Designing an antibody Fv against ribosomal protein eL38B

The target is large ribosomal subunit protein eL38B from Schizosaccharomyces pombe.

Target sequence: MPRQVTDIKLFLQLAHRGDATSARVKKNQNKAVKFKLRCSRYLYTLVVADAKKAEKLRQSLPPALTVTEVGKKA

Starting Fv, with its heavy chain (HC) and light chain (LC) each numbered sequentially: VH: QVQLVQSGAEVKKPGASVKVSCKAFGYTFTSSNIHWVRQAPGQGLEWVGWIFPGNGNIRYAQKFQGRVTMTRDTSISTAYMELSRLRSDDTAVYYCARQDQRRLSFGFDYWGQGTMVTVSS VL: DIQMTQSPSSVSASVGDRVTIACQASQSTLFYLNWYQQRPGKAPQLLIYKDSNLASGVPSRFSGSGSGTDFTLTINSLQPEDFATYYCQQLVLYKYTFGGGTKLEIK

Predicted starting complex, target first:
Amino acid sequence: MPRQVTDIKLFLQLAHRGDATSARVKKNQNKAVKFKLRCSRYLYTLVVADAKKAEKLRQSLPPALTVTEVGKKA
Amino acid sequence: QVQLVQSGAEVKKPGASVKVSCKAFGYTFTSSNIHWVRQAPGQGLEWVGWIFPGNGNIRYAQKFQGRVTMTRDTSISTAYMELSRLRSDDTAVYYCARQDQRRLSFGFDYWGQGTMVTVSS
Amino acid sequence: DIQMTQSPSSVSASVGDRVTIACQASQSTLFYLNWYQQRPGKAPQLLIYKDSNLASGVPSRFSGSGSGTDFTLTINSLQPEDFATYYCQQLVLYKYTFGGGTKLEIK
């Protein structure tokens, strides 16, 4: 069940939760960046309009989280 | 009603290992991280790591990587922390704490009573 | 590396006083800050979560504020049970970091 999150701090706390398994990151044509985080119960989504904030968020994800960048080579 | 109950005090010699248990009551054990935090006498709080009992995922503080192992037994709602190659500066009270994921607060809302581990020759 | 610095390390105050305790991160982070109270001989207890929210059962004389690098815990009208050590906590670069603590003592 998708669940939209609008708070970057909340999204980061969810990403560091023990049931978080993977994330997908997609840069849209309008330059907004969409993050999807898979947890045991929900798929959490966050849209970040500011590219600098999106990059800071990307760098703050836990290293052990499997992150897939949609539309980019890994 | 939520309660975390830890095993009793331990006295160990340098080089030995210790395994501390933390039994959970009053909530779904498999749905929240359990953190381990230690406090040397007269000192502040130091995070050791966490385990997610639902799948066994772990994260350790870098300082303890290679010496700490966190496990759980979901059939008895118990988490464990084992610390090996003990030295005198590992003397501390070791706490387990639940990370509140309900209402998305993420605070450590319930703590065990603490387990004193003394490492002395 | 990001460090959490609490100040002062100790403070003496009287019942009824207003006390402010500071917690400073070495860099701005995207993570929430929590506060804990530890009475002598006891385990810590969650006091404030998500920067400024009171945990269950915490009296309204406690408040948290701040953002970016600078956070404060304020106790209005200090009570005898408030003499304890206070710790801030933040998730920093995939680890949970506590401040060094502030001991609040009776004058």
């Amino acid at each position: 069940m998708p669940r939209q999150v609008t708070d970057i701090k909340l999204f980061l706390q969810l990403a560091h939760r023990g049931d978080a398994t993977s994330a997908r990151v997609k840069k849209n044509q309008n330059k907004a960046v969409k993050f999807k985080l898979r947890c045991s119960r929900y798929l959490y989504t966050l849209v970040v309009a500011d590219a600098k904030k999106a990059e800071k968020l990307r760098q703050s994800l836990p290293p052990a989280l499997t992150v897939t960048e949609v539309g980019k080579k890994a | 009603q939520v309660q975390l109950v830890q095993s009793g005090a331990e006295v160990k010699k340098p080089g030995a290992s210790v395994k501390v248990s933390c039994k959970a009551f009053g909530y779904t054990f498999t749905s929240s991280n359990i953190h381990w935090v230690r406090q040397a006498p007269g000192q502040g709080l130091e995070w050791v790591g966490w385990i997610f009992p639902g799948n066994g995922n772990i994260r350790y503080a870098q300082k303890f990587q290679g010496r700490v192992t966190m496990t759980r037994d979901t059939s008895i709602s118990t988490a464990y922390m084992e610390l090996s190659r003990l030295r005198s500066d590992d003397t501390a009270v070791y706490y387990c704490a639940r990370q509140d994921q309900r209402r998305l607060s993420f605070g450590f809302d319930y703590w065990g009573q603490g387990t004193m581990v003394t490492v002395s020759s | 590396d990001i460090q959490m610095t609490q100040s002062p390390s100790s403070v003496s105050a009287s019942v009824g006083d207003r006390v402010t305790i500071a917690c400073q991160a070495s860099q701005s982070t995207l993570f929430y800050l929590n506060w804990y109270q530890q009475r002598p001989g006891k385990a810590p207890q969650l006091l404030i979560y998500k920067d400024s929210n009171l945990a269950s059962g915490v009296p309204s004389r406690f408040s948290g504020s701040g953002s970016g690098t600078d956070f404060t815990l304020t106790i209005n009208s200090l009570q005898p049970e408030d003499f304890a050590t206070y710790y801030c906590q933040q998730l920093v670069l995939y680890k949970y970091t506590f401040g060094g603590g502030t001991k609040l003592e009776i004058k």

All structures and changes in binding described here are a model's predictions, with no laboratory measurement behind them.

Variant 1. The replacements are HC Phe52 to Tyr, LC Thr29 to Asp and LC Leu93 to Lys. Of the old residues, only Phe52 steadily touches the target, at loop residues Gly18 and Asp19. Predicted affinity rises, and this becomes the current lead. HC Tyr52 keeps that packing, LC Lys93 makes no lasting contact, and LC Asp29 forms a salt bridge with target Lys56. The charge pair may explain the gain, but it is not tested alone.

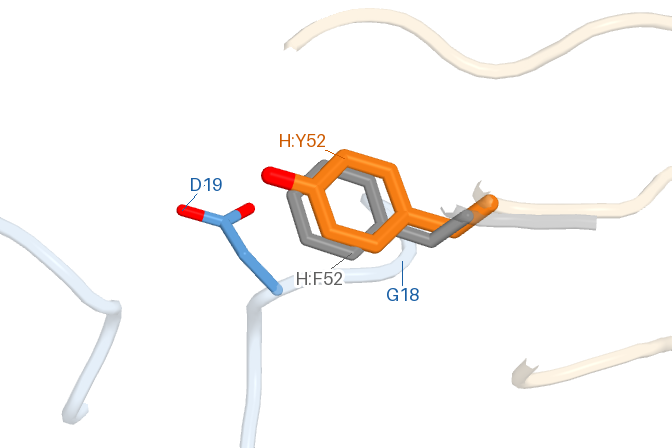
HC Phe52 to Tyr beside target Gly18 and Asp19, with the old side chain gray, the new one orange and target residues blue. Only one of the repeated predictions is pictured each time, with dashes for its possible hydrogen bonds; the description keeps to bonds found in a majority of the models.

Variant 2. LC Tyr32 to Trp comes with LC Leu91 to Gln. Tyr32, in CDR-L1, lies against target Lys9 and Leu10 and hydrogen-bonds to Asp7 and the Leu10 backbone; Leu91 rests on target His16. Predicted affinity falls. LC Trp32 still packs but makes neither hydrogen bond, while LC Gln91 trades target His16 for a bond to Gln13. Either loss could be responsible.

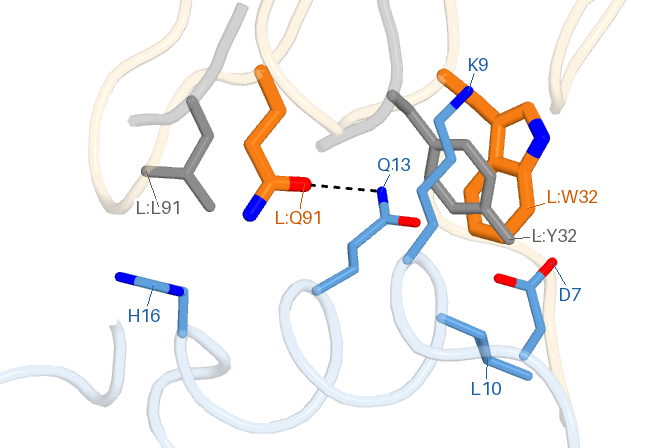
LC Tyr32 to Trp and Leu91 to Gln, with target Asp7, Lys9, Leu10, Gln13 and His16.

Variant 3. LC Tyr32 to Phe removes the hydroxyl from the residue bonded to target Asp7, and LC Asp51 to Ala removes the charge paired with target Lys9. By the model, this variant is less likely to bind than the current lead. Neither new residue holds a steady contact, suggesting that these polar groups help seat the light chain, though their contributions cannot be separated.

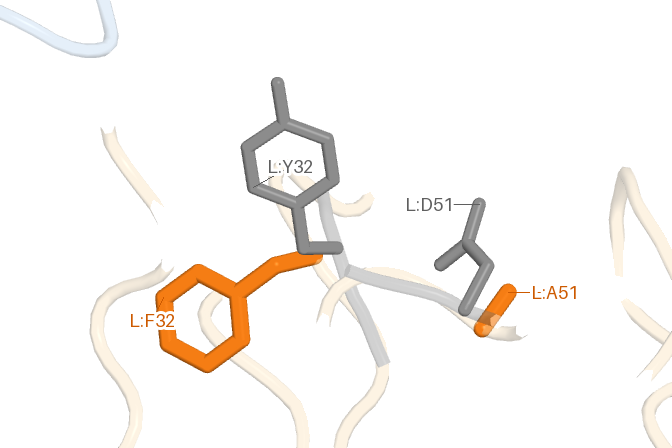
LC Tyr32 to Phe and Asp51 to Ala, with the old binder overlaid on the new pose.

Variant 4. LC Leu30 to Tyr, LC Leu91 to Gly and LC Tyr94 to Ile are made together. Leu30 touches target Leu12, Lys53 and Lys56, while Leu91 and Tyr94, in CDR-L3, cover target His16 and Pro63 respectively. Predicted affinity falls sharply. The model cannot place the antibody reliably, so there are no new contacts to interpret. Adding bulk at one site while removing it at two others may spoil the fit.

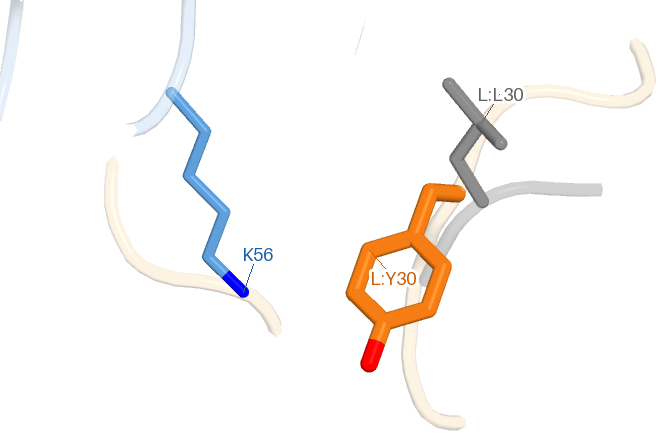
LC Leu30 to Tyr near target Lys56, with the old binder overlaid on the new pose.

Variant 5. This combines HC Asn57 to Arg, HC Gln99 to Asp and LC Phe31 to Leu. Asn57 hydrogen-bonds to the target Gly18 backbone, Gln99 grazes target Gln13, and Phe31 meets target Leu12, His16 and Ser60. The model rates binding as less likely. HC Arg57 bonds to the backbone of target Ala20 and Ala64, HC Asp99 has no stable partner, and LC Leu31 touches target Leu12 and Gln13. The new bonds may not repay the loss of the Gly18 bond and of the LC Asp29 salt bridge.

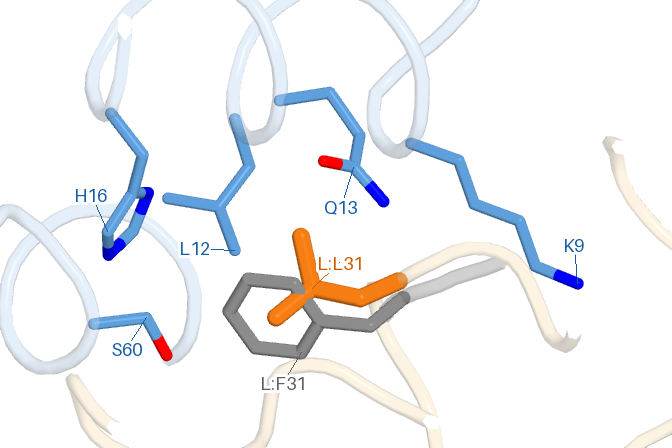
LC Phe31 to Leu among target Lys9, Leu12, Gln13, His16 and Ser60.

Variant 6. The only replacement is LC Tyr32 to Met, at the position bonded to target Asp7 and Leu10. Predicted affinity drops below that of the current lead. Methionine packs against target Lys9, Leu10 and Gln13 but supplies neither hydrogen bond, and a new salt bridge from LC Lys50 to target Asp7 does not compensate. Hydrophobic contact alone seems insufficient here.

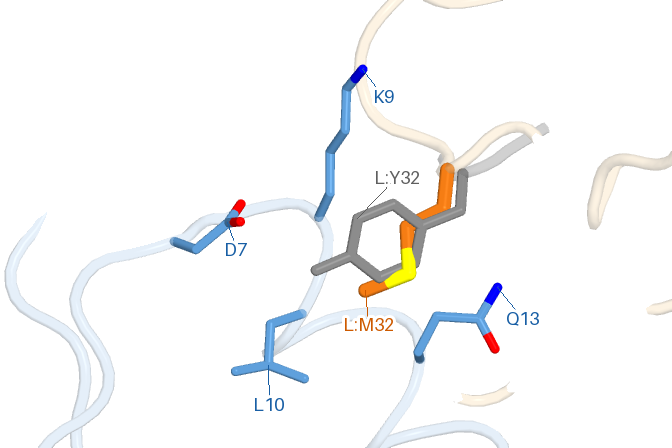
LC Tyr32 to Met with target Asp7, Lys9, Leu10 and Gln13.

Variant 7. HC Arg59 to Ile alters a residue that brushes target Pro62 and Ala64, and LC Tyr32 to Glu alters the partner of target Asp7. Binding becomes less likely in the model. The antibody shifts: HC Ile59 makes no steady contact, LC Glu32 only skims target Gln13, and HC Phe106 leaves target Leu10 and Leu14. A carboxylate probably suits neither the acidic Asp7 nor the nonpolar Leu10 of the target.

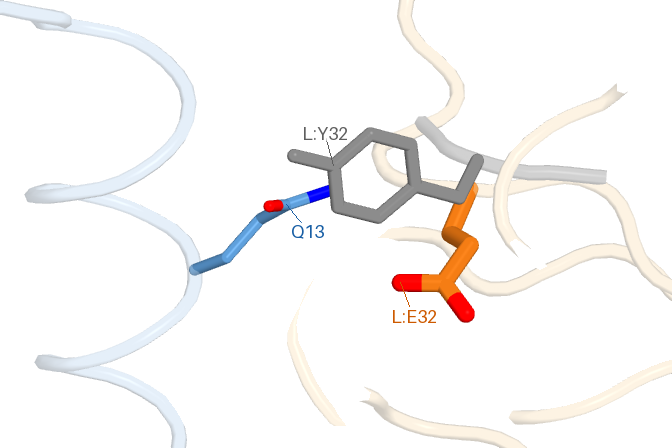
LC Tyr32 to Glu near target Gln13, with the old binder overlaid on the new pose.

Variant 8. HC Asn33 to Tyr changes a CDR-H1 residue that hydrogen-bonds to the target Gly18 backbone. Predicted affinity falls steeply, and variant 1 remains the current lead. No dependable pose emerges. A plausible reading is that a large ring cannot fit where the short side chain meets the target loop.

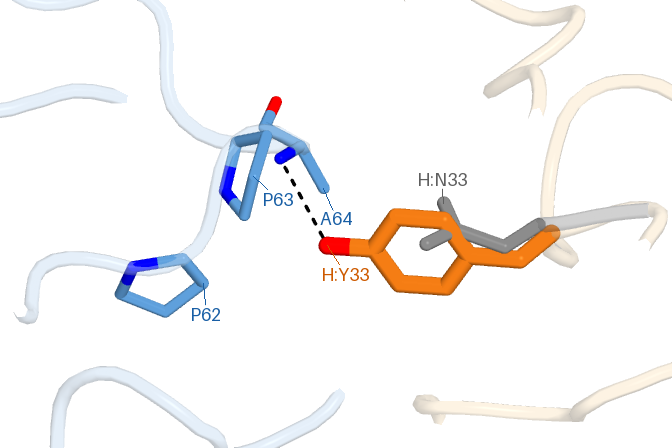
HC Asn33 to Tyr with target Pro62, Pro63 and Ala64, the old binder overlaid on the new pose.

Variant 9. In CDR-H3, HC Gln101 to Leu accompanies HC Leu104 to Glu. The old residues lie against target Arg17 and Leu10 respectively. Predicted affinity rises, and both replacements pass into the current lead. HC Leu101 packs against target Arg17 and Asp19 and bonds to Arg17 through its own backbone. HC Glu104 forms a salt bridge with target Arg3 and a hydrogen bond with Tyr44. Together these apparently outweigh the bonds that HC Asn33 and Asn55 lose to target Gly18.

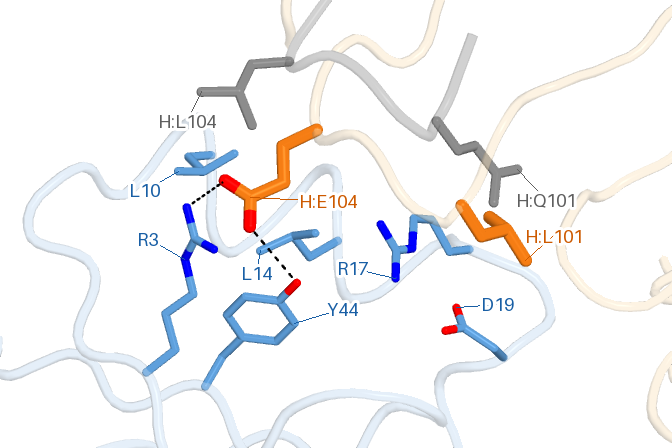
HC Gln101 to Leu and Leu104 to Glu, with target Arg3, Leu10, Arg17, Asp19 and Tyr44.

Variant 10. The replacements are HC Asn33 to Ala, HC Asn57 to Lys and LC Phe31 to Leu. Asn33 now only grazes target residues 17 to 19, Asn57 bonds to target Gly18, and Phe31 covers target Leu12 and His16. The result is a fall in predicted affinity. HC Ala33 has no lasting contact, HC Lys57 bonds to the target Ala20 backbone, and LC Leu31 contacts target Lys9, Leu12 and Gln13. As in variant 5, a long basic residue at HC 57 gives up Gly18, a possible cause, though both variants also carry LC Leu31.

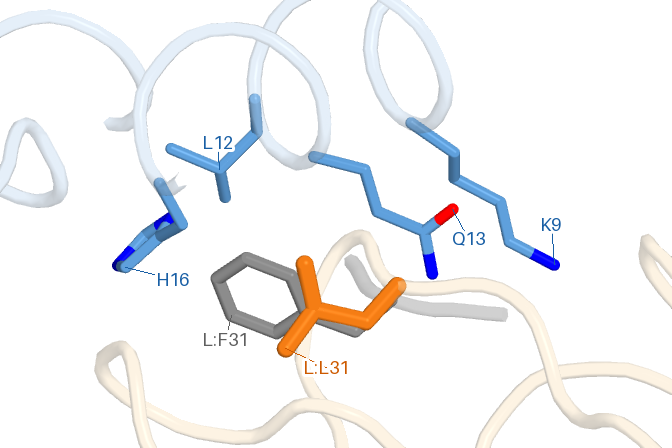
LC Phe31 to Leu beside target Lys9, Leu12, Gln13 and His16.

Variant 11. HC Leu101 to His replaces the residue lying on target Arg17 and Asp19. Predicted affinity is essentially unchanged, so the current lead keeps leucine. Histidine still packs against Arg17, without the backbone bond or the Asp19 contact, and HC Glu104 loses its bond to target Tyr44. Those interactions may be dispensable, or offset by restored bonds from HC Asn33 and Asn55 to target Gly18.

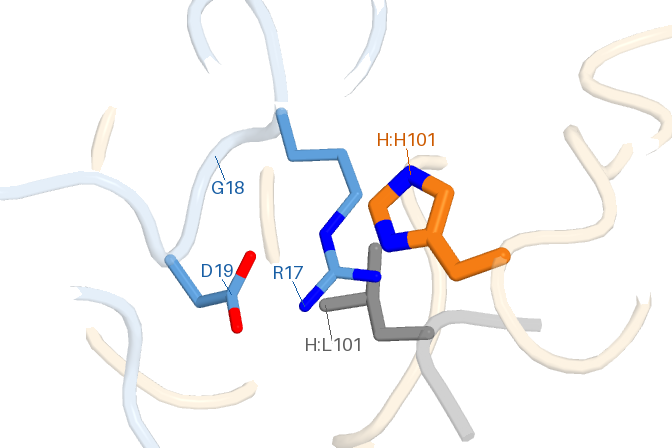
HC Leu101 to His with target Arg17, Gly18 and Asp19.

Variant 12. HC Asn33 to Asp puts a charge on a residue in loose contact with target Arg17, Gly18 and Asp19. The model finds this variant more likely to bind, and it becomes the current lead. HC Asp33 recovers a hydrogen bond to the target Gly18 backbone. Aspartate keeps asparagine's size and is a stronger acceptor, which probably helps, as may the positive charge of nearby target Arg17.

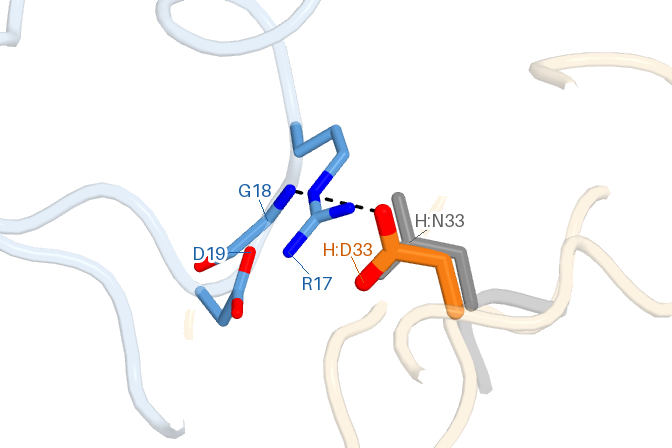
HC Asn33 to Asp beside target Arg17, Gly18 and Asp19.

Variant 13. HC Tyr52 to His is paired with LC Phe31 to Ser. Tyr52 rests on target Gly18 and Asp19, and Phe31 on target Leu12 and His16. Predicted affinity holds about level, and neither replacement is kept. HC His52 preserves the packing, LC Ser31 touches target Gln13, and HC Asn55 and LC Tyr94 gain bonds to the target backbone. A ring at LC 31 thus appears optional, at least in this combination.

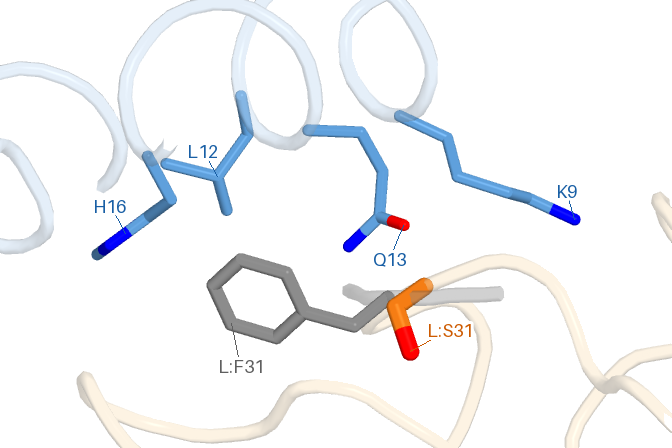
LC Phe31 to Ser among target Lys9, Leu12, Gln13 and His16.

Variant 14. HC Asn57 to Tyr joins LC Asp29 to Gln and LC Leu91 to His. Asn57 bonds to target Gly18, Asp29 by now merely brushes target Lys9, and Leu91 touches target His16. By the model, binding is far less likely. HC Tyr57 loses the hydrogen bond and only skims target Gly18 and Ala64, LC Gln29 has no steady partner, and LC His91 stays on target His16. The lost bond may contribute, but the contacts do not fully explain so large a fall.

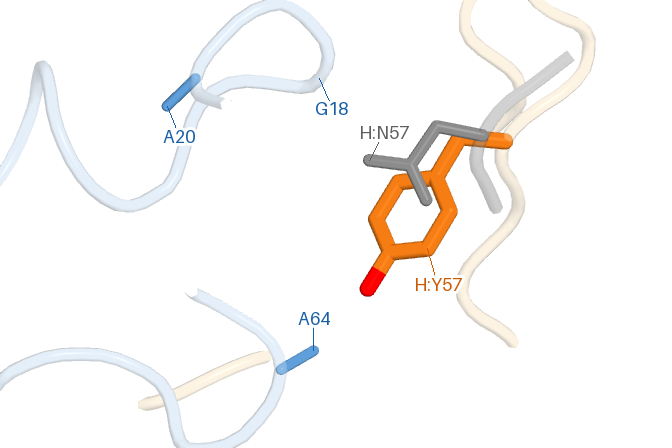
HC Asn57 to Tyr with target Gly18, Ala20 and Ala64.

Variant 15. HC Asp33 to Ile, HC Asn57 to Tyr and HC Arg59 to Leu come together. The first two old residues bond to the target Gly18 backbone, and the third lightly touches target Pro62 and Ala64. Predicted affinity falls far below that of the current lead. The model gives no trustworthy pose, but losing both short polar partners of Gly18 is a likely cause.

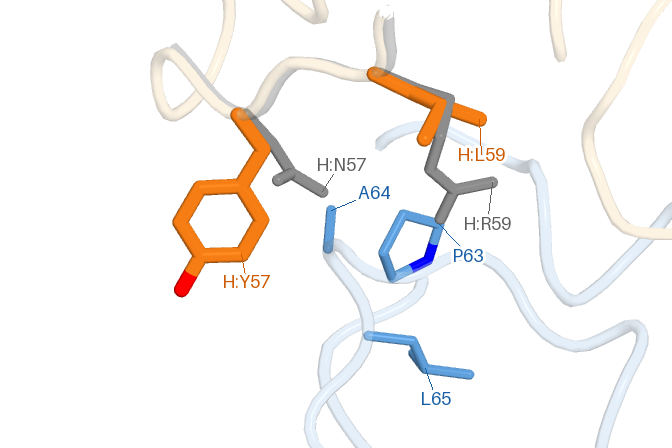
HC Asn57 to Tyr and Arg59 to Leu near target Pro63, Ala64 and Leu65, with the old binder overlaid on the new pose.

The best design is variant 12, which is predicted to be far more likely to bind than the starting Fv. It carries HC Asp33, Tyr52, Leu101 and Glu104, with LC Asp29 and Lys93.

Final sequence: VH: QVQLVQSGAEVKKPGASVKVSCKAFGYTFTSSDIHWVRQAPGQGLEWVGWIYPGNGNIRYAQKFQGRVTMTRDTSISTAYMELSRLRSDDTAVYYCARQDLRRESFGFDYWGQGTMVTVSS VL: DIQMTQSPSSVSASVGDRVTIACQASQSDLFYLNWYQQRPGKAPQLLIYKDSNLASGVPSRFSGSGSGTDFTLTINSLQPEDFATYYCQQLVKYKYTFGGGTKLEIK

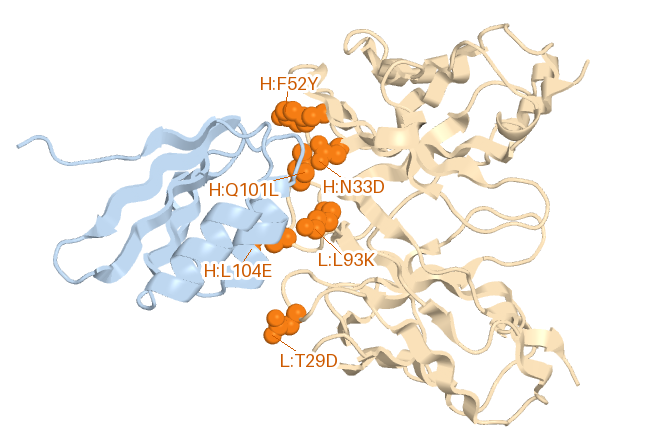
The final complex, with the target pale blue, the binder pale orange and side chains that differ from the start as orange spheres.

At the target's Arg17 to Asp19 loop, the predictions favor short hydrogen-bonding side chains, Asp at HC 33 and Asn at HC 57, with rings at HC 50 and 52 and Leu or His at HC 101 providing packing. Glu at HC 104 complements target Arg3 and Tyr44, although its benefit is never isolated.

Along the neighboring target helix, they favor Tyr at LC 32, which both packs and hydrogen-bonds, and retain an acid at LC 51 opposite target Lys9. HC Phe106 and LC Leu30, Leu91 and Tyr94 supply hydrophobic contact, while LC 31 appears more tolerant. The clearest things to avoid, by the model, are a bulky ring at HC 33 and loss of tyrosine at LC 32. Long or bulky residues at HC 57 and replacements of LC Leu91 also look unfavorable, though that evidence comes only from combined changes.